User: The target is a branched-chain amino acid ABC transporter protein from an unclassified Mesorhizobium, possibly just one domain.

Target sequence: MTNDTTPAVTEFGAGALDSADEARMTVSIGGKLTTWVWTFAGPGHPKSIEQGNRISREKLHDSRMKEQARVNGKKWVEPEESVDEARARNVRMIAERVLGWTPVRIDGEDLAFSTENVTKLLLDPRKIDIYLQALEFLGGERSFTKSSATG

Starting 72-residue minibinder: MSEEEREEELRIMDEFRELARREFNPAIEEARNLVRNGGDPSPEFLKRFSKAVGNYFYPDTEARKAIRRFAR

A model of the two together, with the target as the first chain:
């Protein structure tokens, strides 16, 4: 039996603890869940908003260039994007939304979280399975619901 | 915005998500089958796959225009 003199409990308003803008993906290897957990920024997170703003700006620029060619009577030539460039663009999209991951060792070495390490990992074609897990997680409607964000 | 306009916008977004999910989810399943079978992705597959991923997360302006036209 403990006495009732414990220190005052820290209290926050619900909005201050609102991690609904984050969600966690537990990595699966060989069909089994691991202790490696990635935290993703949800749609309302500043990183997701900045990403969306950048992409919208790029799409607007492309639309202006296409319309300018049409108005000037010029043939619009779609910019060529290699398979590697498209993959890198998608990997960048994912990596920008990763906020962190739990401790992990790969080949006997600790792999610290960093955007650079996430990018290198996802670009490695031998590790396509974790790339697909990240894509499926980000694409799932339920991944960023309040019931899943704290899990 | 009126309540009717808000409800209509929600319907448009739900239809778009469903259409995108129908394209995105099959692309993911195709990729997982490739990984499971140990095959190397072809350049053509990677191009289709990368486009499906991009269209789902960041649909182009033309797709959004089409959705708005259906909502009228």
């Amino acid at each position: 039996m403990t006495n009732d003199t414990t220190p005052a409990v820290t209290e926050f308003g619900a909005g201050a603890l609102d991690s609904a803008d984050e969600a966690r993906m537990t990595v699966s290897i060989g069909g089994k869940l691991t202790t490696w957990v990635w935290t993703f920024a949800g749609p309302g997170h500043p990183k997701s908003i900045e990403q969306g703003n950048r992409i919208s700006r790029e799409k607007l620029h492309d639309s202006r260039m296409k319309e300018q060619a049409r108005v000037n009577g010029k043939k619009w030539v779609e910019p060529e994007e290699s398979v590697d460039e498209a993959r890198a663009r998608n990997v960048r999209m994912i990596a920008e939304r990763v906020l962190g991951w739990t401790p992990v060792r790969i080949d006997g070495e600790d792999l610290a979280f960093s955007t650079e390490n996430v990018t290198k990992l996802l670009l490695d074609p031998r590790k396509i399975d974790i790339y697909l897990q990240a894509l499926e997680f980000l694409g799932g409607e339920r991944s960023f619901t309040k019931s899943s964000a704290t899990g | 915005m009126s309540e009717e306009e808000r409800e209509e916008e929600l319907r448009i977004m739900d239809e778009f998500r469903e259409l995108a999910r129908r394209e995105f989810n099959p692309a993911i399943e195709e990729a997982r089958n490739l990984v499971r079978n140990g095959g190397d992705p072809s350049p053509e597959f990677l191009k289709r796959f990368s486009k499906a991923v991009g269209n789902y997360f960041y649909p182009d302006t033309e797709a959004r225009k089409a959705i708005r036209r259906f909502a009228r």

How does the binder sit?

Reply: Two binder helices lie against a mostly helical site. The first covers target I128, L132 and L135 and forms salt bridges with D129, E136 and E141. The second runs from target V83 past N90 and L135 to I55 and K59. All structures and outcomes here are predicted, not measured.

User: What does the binder substitution S50N do?

Reply: S50, in the second helix, touches target A86 and hydrogen-bonds to N90 through backbone. The design ranks far better and becomes the best so far. The binder shifts, and asparagine keeps those contacts while reaching target R87 and hydrogen-bonding to the V83 backbone. Its longer amide side chain probably bridges a gap serine cannot.

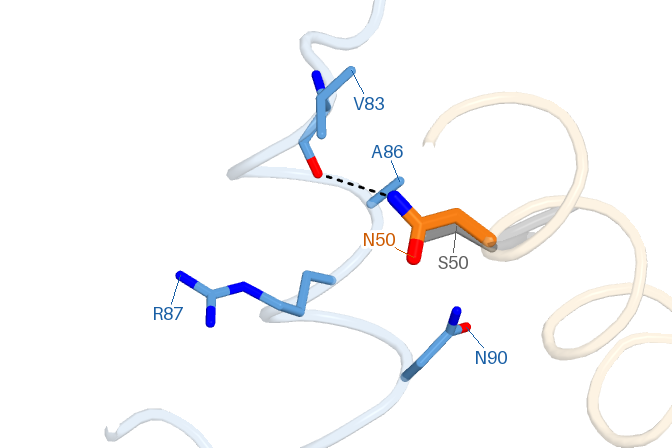
S50N beside target V83, A86, R87 and N90, with the old side chain gray, the new orange and target residues blue. In every panel, a dashed line is a polar contact in that particular model; some don't hold up in repeat predictions, and the text doesn't count them.

User: And F24W/I28V/R32H?

Reply: In the first helix, F24 and I28 contact target L135, while R32 pairs with D129 and E136. The modelled interface deteriorates. Histidine hydrogen-bonds to target E136 but loses both salt bridges, valine leaves L135, and tryptophan only grazes it. Any of these could contribute.

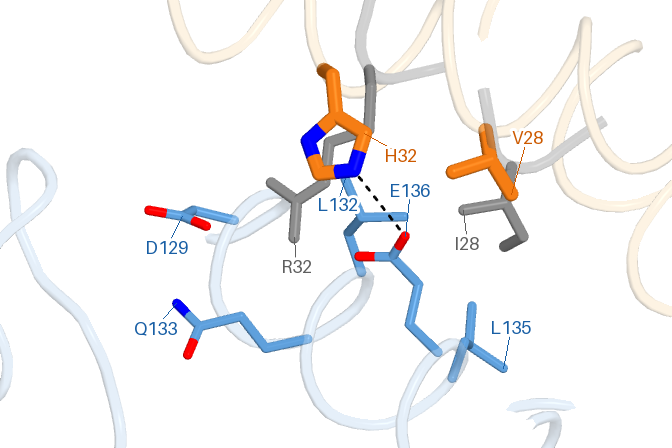
R32H and I28V near target D129, L132, L135 and E136.

User: What about I28R/K65L?

Reply: I28 rests against target L135 and E136; K65, in the second helix, has no regular partner. This ranks far worse, and the binder cannot be placed reliably. A charge beside the target's leucines is a plausible cause, though untested alone.

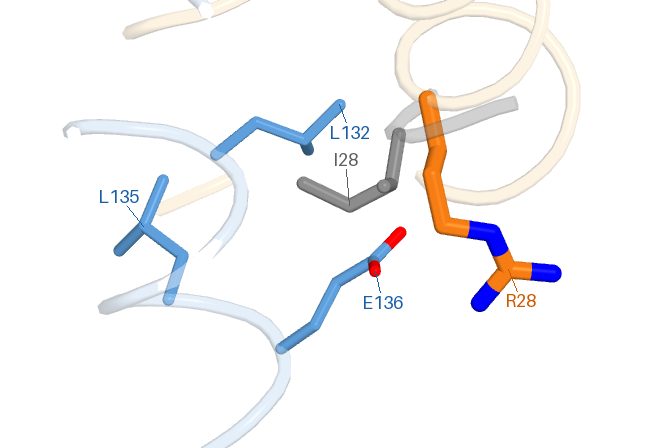
I28R near target L132, L135 and E136.

User: N25F?

Reply: N25, in the first helix, makes no lasting contact. The ranking holds level, so N25 stays. The ring reaches target E136, but binder R21 loses its packing against E141, perhaps offsetting it.

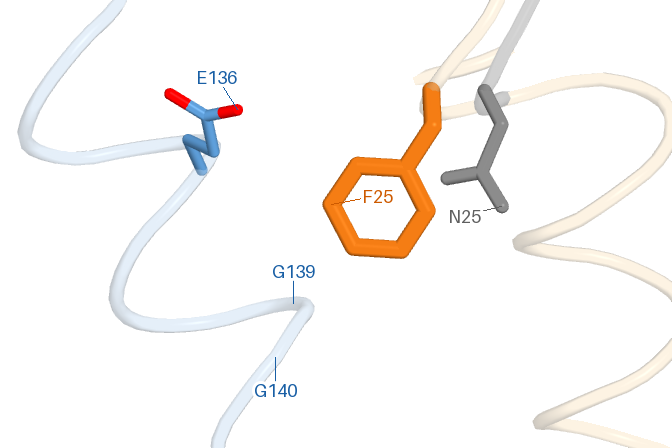
N25F near target E136, G139 and G140.

User: How does Y58F/D60E fare?

Reply: In the second helix, Y58 contacts target I55, K59 and M93, and D60 brushes K59. The modelled interface deteriorates sharply. Both positions lose target K59, and the binder moves, breaking N50's bond to target V83. That rearrangement may matter more than the missing hydroxyl.

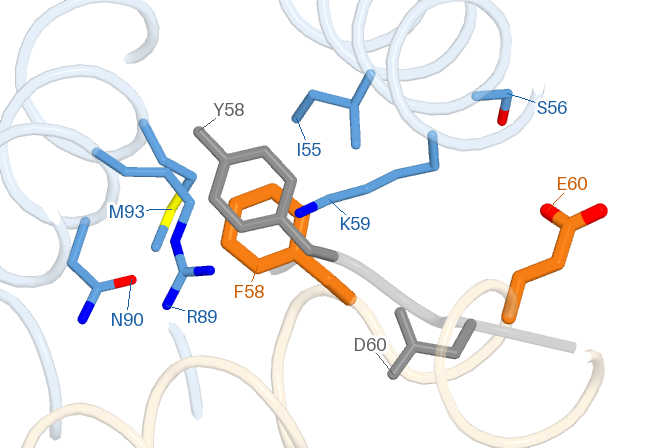
Y58F/D60E near target I55, K59, R89 and M93.

User: P43L?

Reply: Binder P43, early in the second helix, skims target V83. The design ranks about the same and is set aside. Leucine makes fuller contact with that valine, apparently to little benefit.

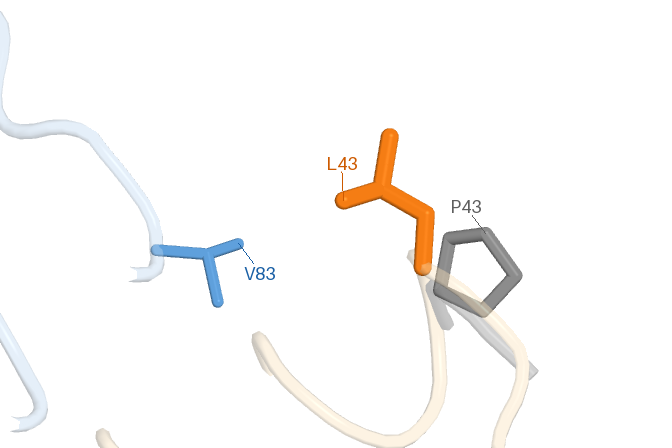
P43L beside target V83.

User: What happens with Y58I/D60R?

Reply: These again replace the tyrosine against target I55, K59 and M93 and the aspartate near K59. The result ranks worse. Isoleucine retains only target I55, and arginine finds no partner. Lost packing or the reversed charge could be responsible.

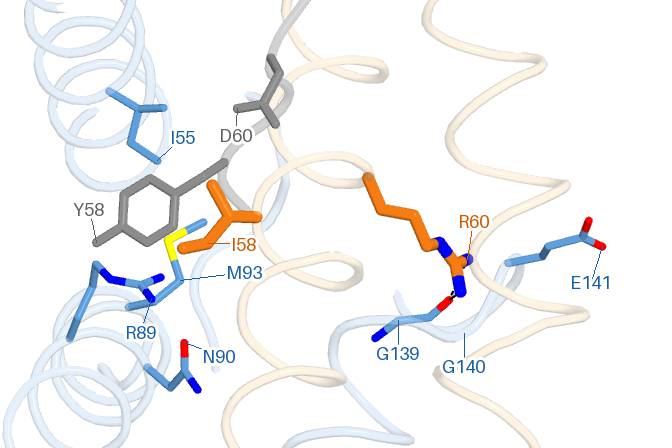
Y58I/D60R near target I55, N90 and M93.

User: And F49M?

Reply: F49, in the second helix, lies against target L132 and L135. With this substitution alone, the design ranks far worse, and no dependable placement emerges. The leucines probably need a broad, rigid ring that flexible methionine cannot imitate.

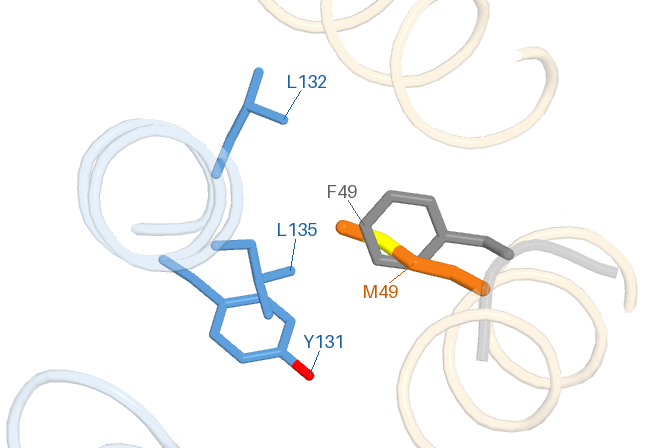
F49M near target Y131, L132 and L135.

User: L46A/F49L/D60T?

Reply: L46, also in the second helix, covers target V83; F49 meets the leucines and D60 brushes target K59. The modelled interface deteriorates greatly. Alanine hardly reaches V83, leucine only grazes target Y131, and threonine has no partner. This fits a need for the ring at 49, without isolating it.

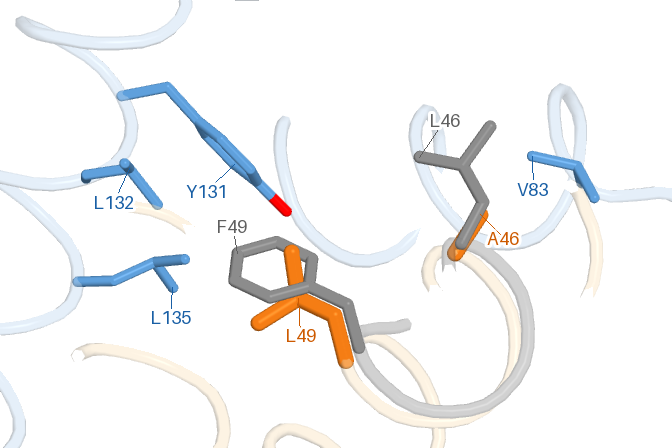
F49L and L46A near target V83, Y131, L132 and L135.

User: How about Y56F/F57L/R64D?

Reply: Along the second helix, Y56 touches target G139, F57 touches M93 and L138, and R64 is free. The modelled interface improves, so all three join S50N in the best design so far. F56 adds target L138, while L57 nestles against N90, M93 and I94, with a backbone hydrogen bond to R97. D64 touches nothing steadily. The pair may fit this largely nonpolar patch more closely, though credit cannot be divided.

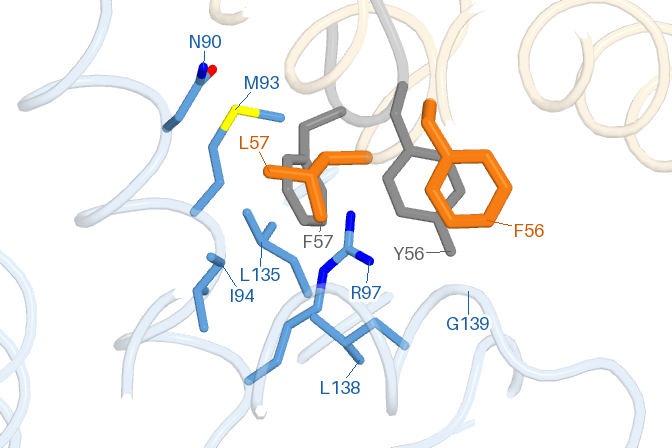
F57L and Y56F near target N90, M93, I94, R97, L138 and G139.

User: T61I?

Reply: T61, in the second helix, has no stable target contact. The ranking is essentially unchanged. Isoleucine finds none either, and threonine stays.

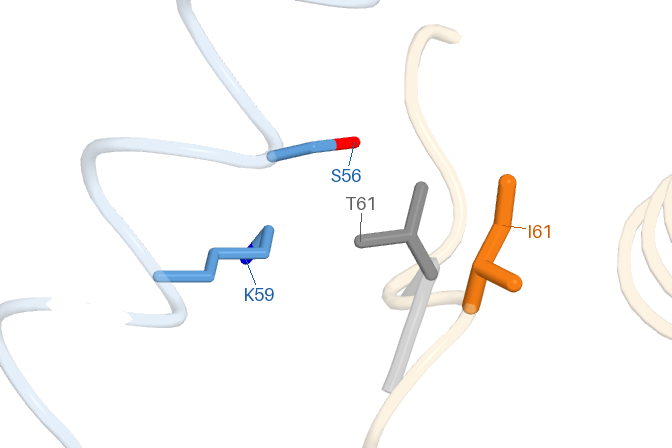
T61I near target S56 and K59.

User: V35I?

Reply: V35, late in the first helix, meets target I128. This ranks about level and is not kept. Isoleucine makes the same contact, so its extra carbon seems unnecessary.

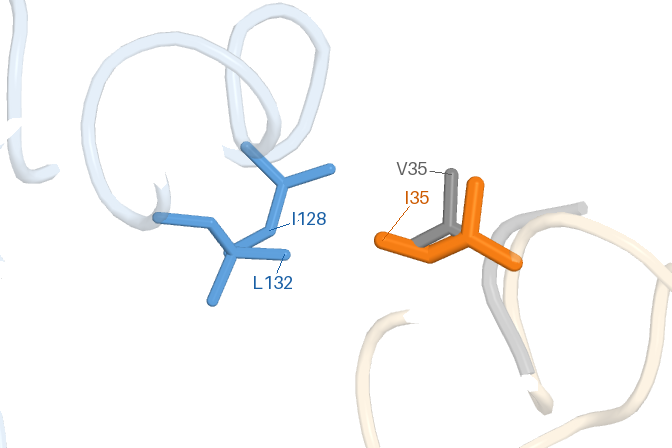
V35I near target I128 and L132.

User: And P41F/K65N?

Reply: Neither P41, in the connecting loop, nor K65 engages the target. The modelled interface is much as before, and neither substitution is retained. The ring reaches target I128, evidently adding little, while asparagine stays free.

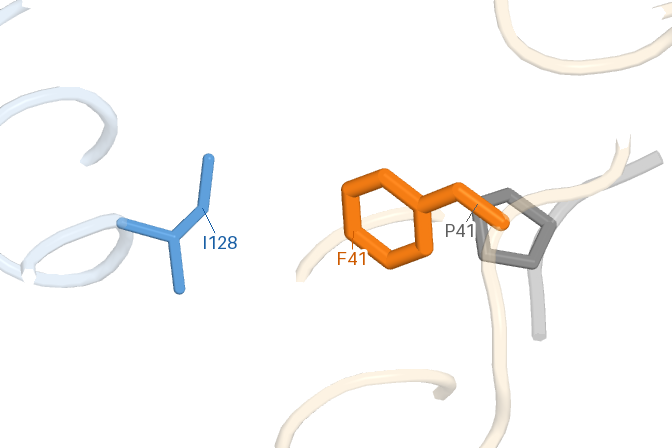
P41F beside target I128.

User: What does R21I/L46V/L57W do?

Reply: R21, in the first helix, hydrogen-bonds to the target G139 backbone; L46 covers V83, and L57 meets N90, M93 and I94. The design ranks far worse. Isoleucine loses the bond, valine keeps V83, and tryptophan spreads onto target L135 and L138. Its bulk may displace the binder, whose N50 loses target R87.

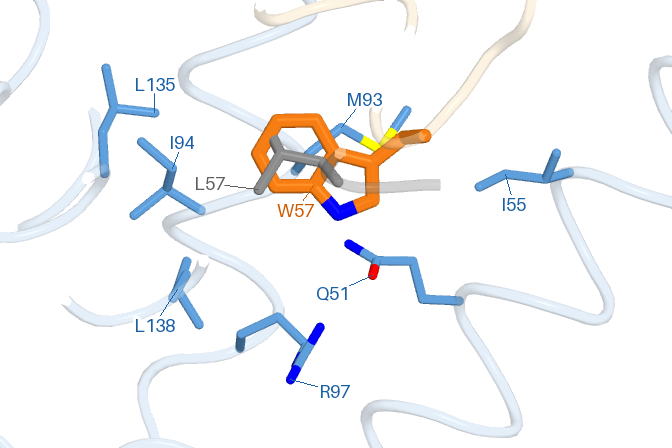
L57W near target M93, I94, L135 and L138.

User: L46V/L57M/Y58F?

Reply: Besides those two leucines, this replaces Y58, now contacting target I55 and M93 and hydrogen-bonding to G52 and S56. The modelled interface deteriorates. Valine still meets target V83, but methionine touches only L138 and phenylalanine only M93. Thinner packing and lost hydrogen bonds are both plausible causes.

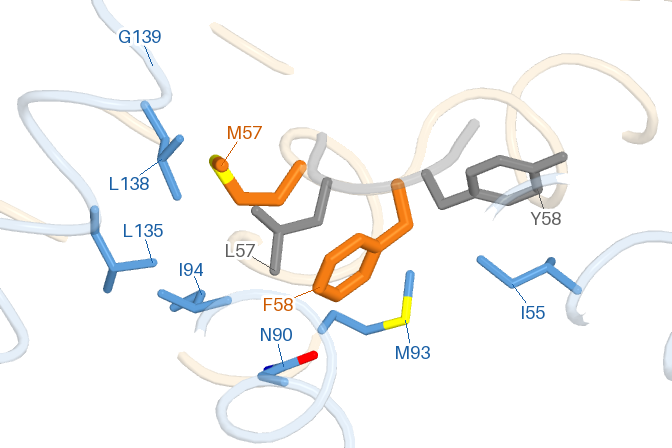
Y58F and L57M near target I55, M93, I94 and L138.

User: And F24N/N50Q/D60E?

Reply: F24 contacts target L135 and G139, N50 bonds to the V83 backbone, and D60 skims K59. This one ranks far worse. Positions 24 and 60 lose contact, while glutamine trades target V83 and A86 for hydrogen bonds to N90 and Y131. It may be too long, although lost nonpolar contact at 24 could also matter.

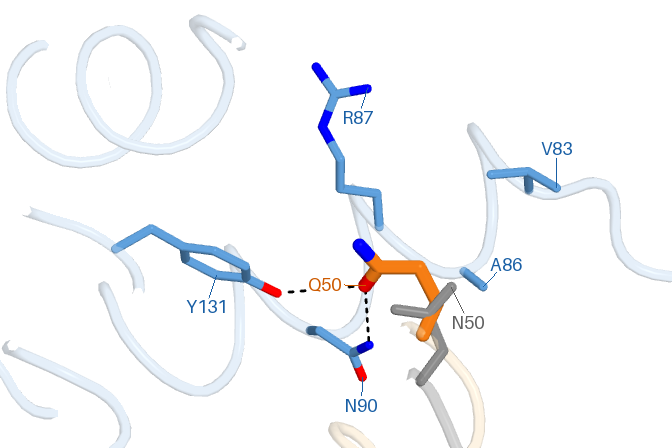
N50Q near target V83, A86, R87, N90 and Y131.

User: What about Y58I/P59K/K65N?

Reply: Y58 contacts target G52, I55, S56 and M93, its neighbor P59 brushes target K59, and K65 is free. The design ranks better and becomes the best so far. Isoleucine keeps only target I55, lysine has no steady partner, and asparagine grazes G52 and S56. However, the binder resettles, pairing its D60 with target R97 and its E62 with target K59. Removing proline may let the helix adjust. Y58I and K65N each appeared earlier without a gain, so context seems important.

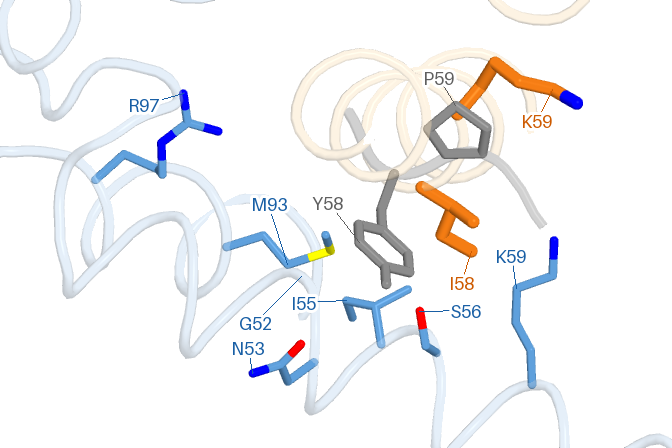
Y58I and P59K near target G52, I55, S56, K59 and R97.

User: I12E/F24M?

Reply: In the first helix, I12 makes no target contact and F24 rests on target L135. The modelled interface improves, and both carry forward. E12 remains free and methionine only brushes target L135 and G139, while binder R21 regains its bond to the G139 backbone. These contacts do not clearly explain the gain.

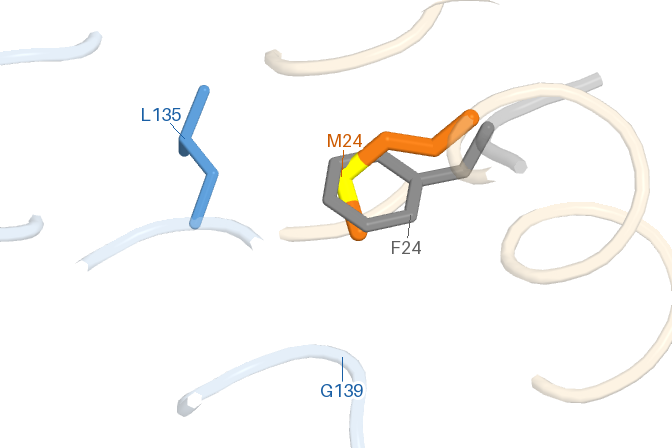
F24M near target L135 and G139.

User: How does E18D/D60R/R68Y fare?

Reply: E18, in the first helix, sits near the like-charged target E141. D60 pairs with target R97, and R68, late in the second helix, bonds to the target P43 backbone and touches I49. The design ranks worse. D18 loses contact, and tyrosine touches target G44 and I49 without that bond. R60 reaches target L138, S143 and F144 but faces R97, so repulsion replacing a salt bridge probably contributes.

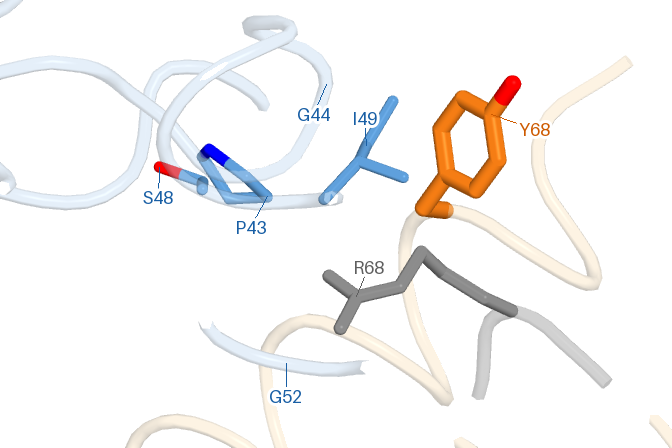
R68Y near target P43, G44 and I49.

User: Which design is best overall, and what does this target want?

Reply: The best carries I12E/F24M/S50N/Y56F/F57L/Y58I/P59K/R64D/K65N. It ranks far better than the start, with a confidently predicted interface.

Final sequence: MSEEEREEELREMDEFRELARREMNPAIEEARNLVRNGGDPSPEFLKRFNKAVGNFLIKDTEADNAIRRFAR

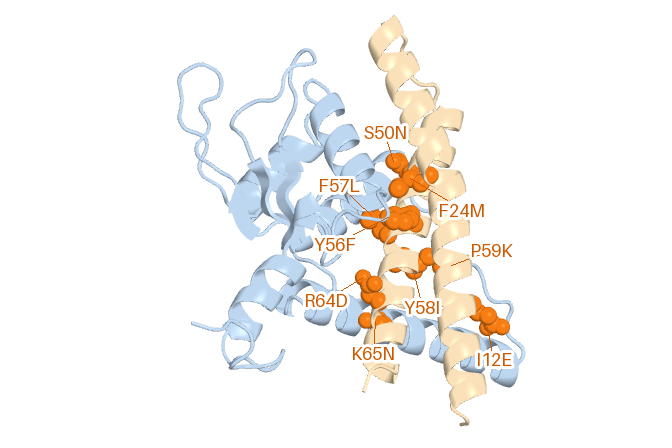
The final complex, with the target pale blue, the binder pale orange and substituted side chains as orange spheres.

The predictions most clearly favor two binder residues, each tested alone: phenylalanine at 49 against target L132 and L135, and asparagine at 50 reaching the target V83 backbone.

Evidence from combined substitutions favors nonpolar side chains around them: I28 on target L135, L46 on V83, F56 on L138 and L57 against M93 and I94. Binder I58 suits target I55 in the design that also carries P59K and K65N. Complementary charges border this core, with binder R21 facing target E141, R32 facing D129 and E136, D60 facing R97, and E62 facing K59.

The predictions argue against losing the ring at 49 and, less directly, against charge at 28, a bulky ring at 57 or replacing D60. Extra nonpolar bulk at binder positions 25, 35, 41, 43 and 61 brings no predicted benefit.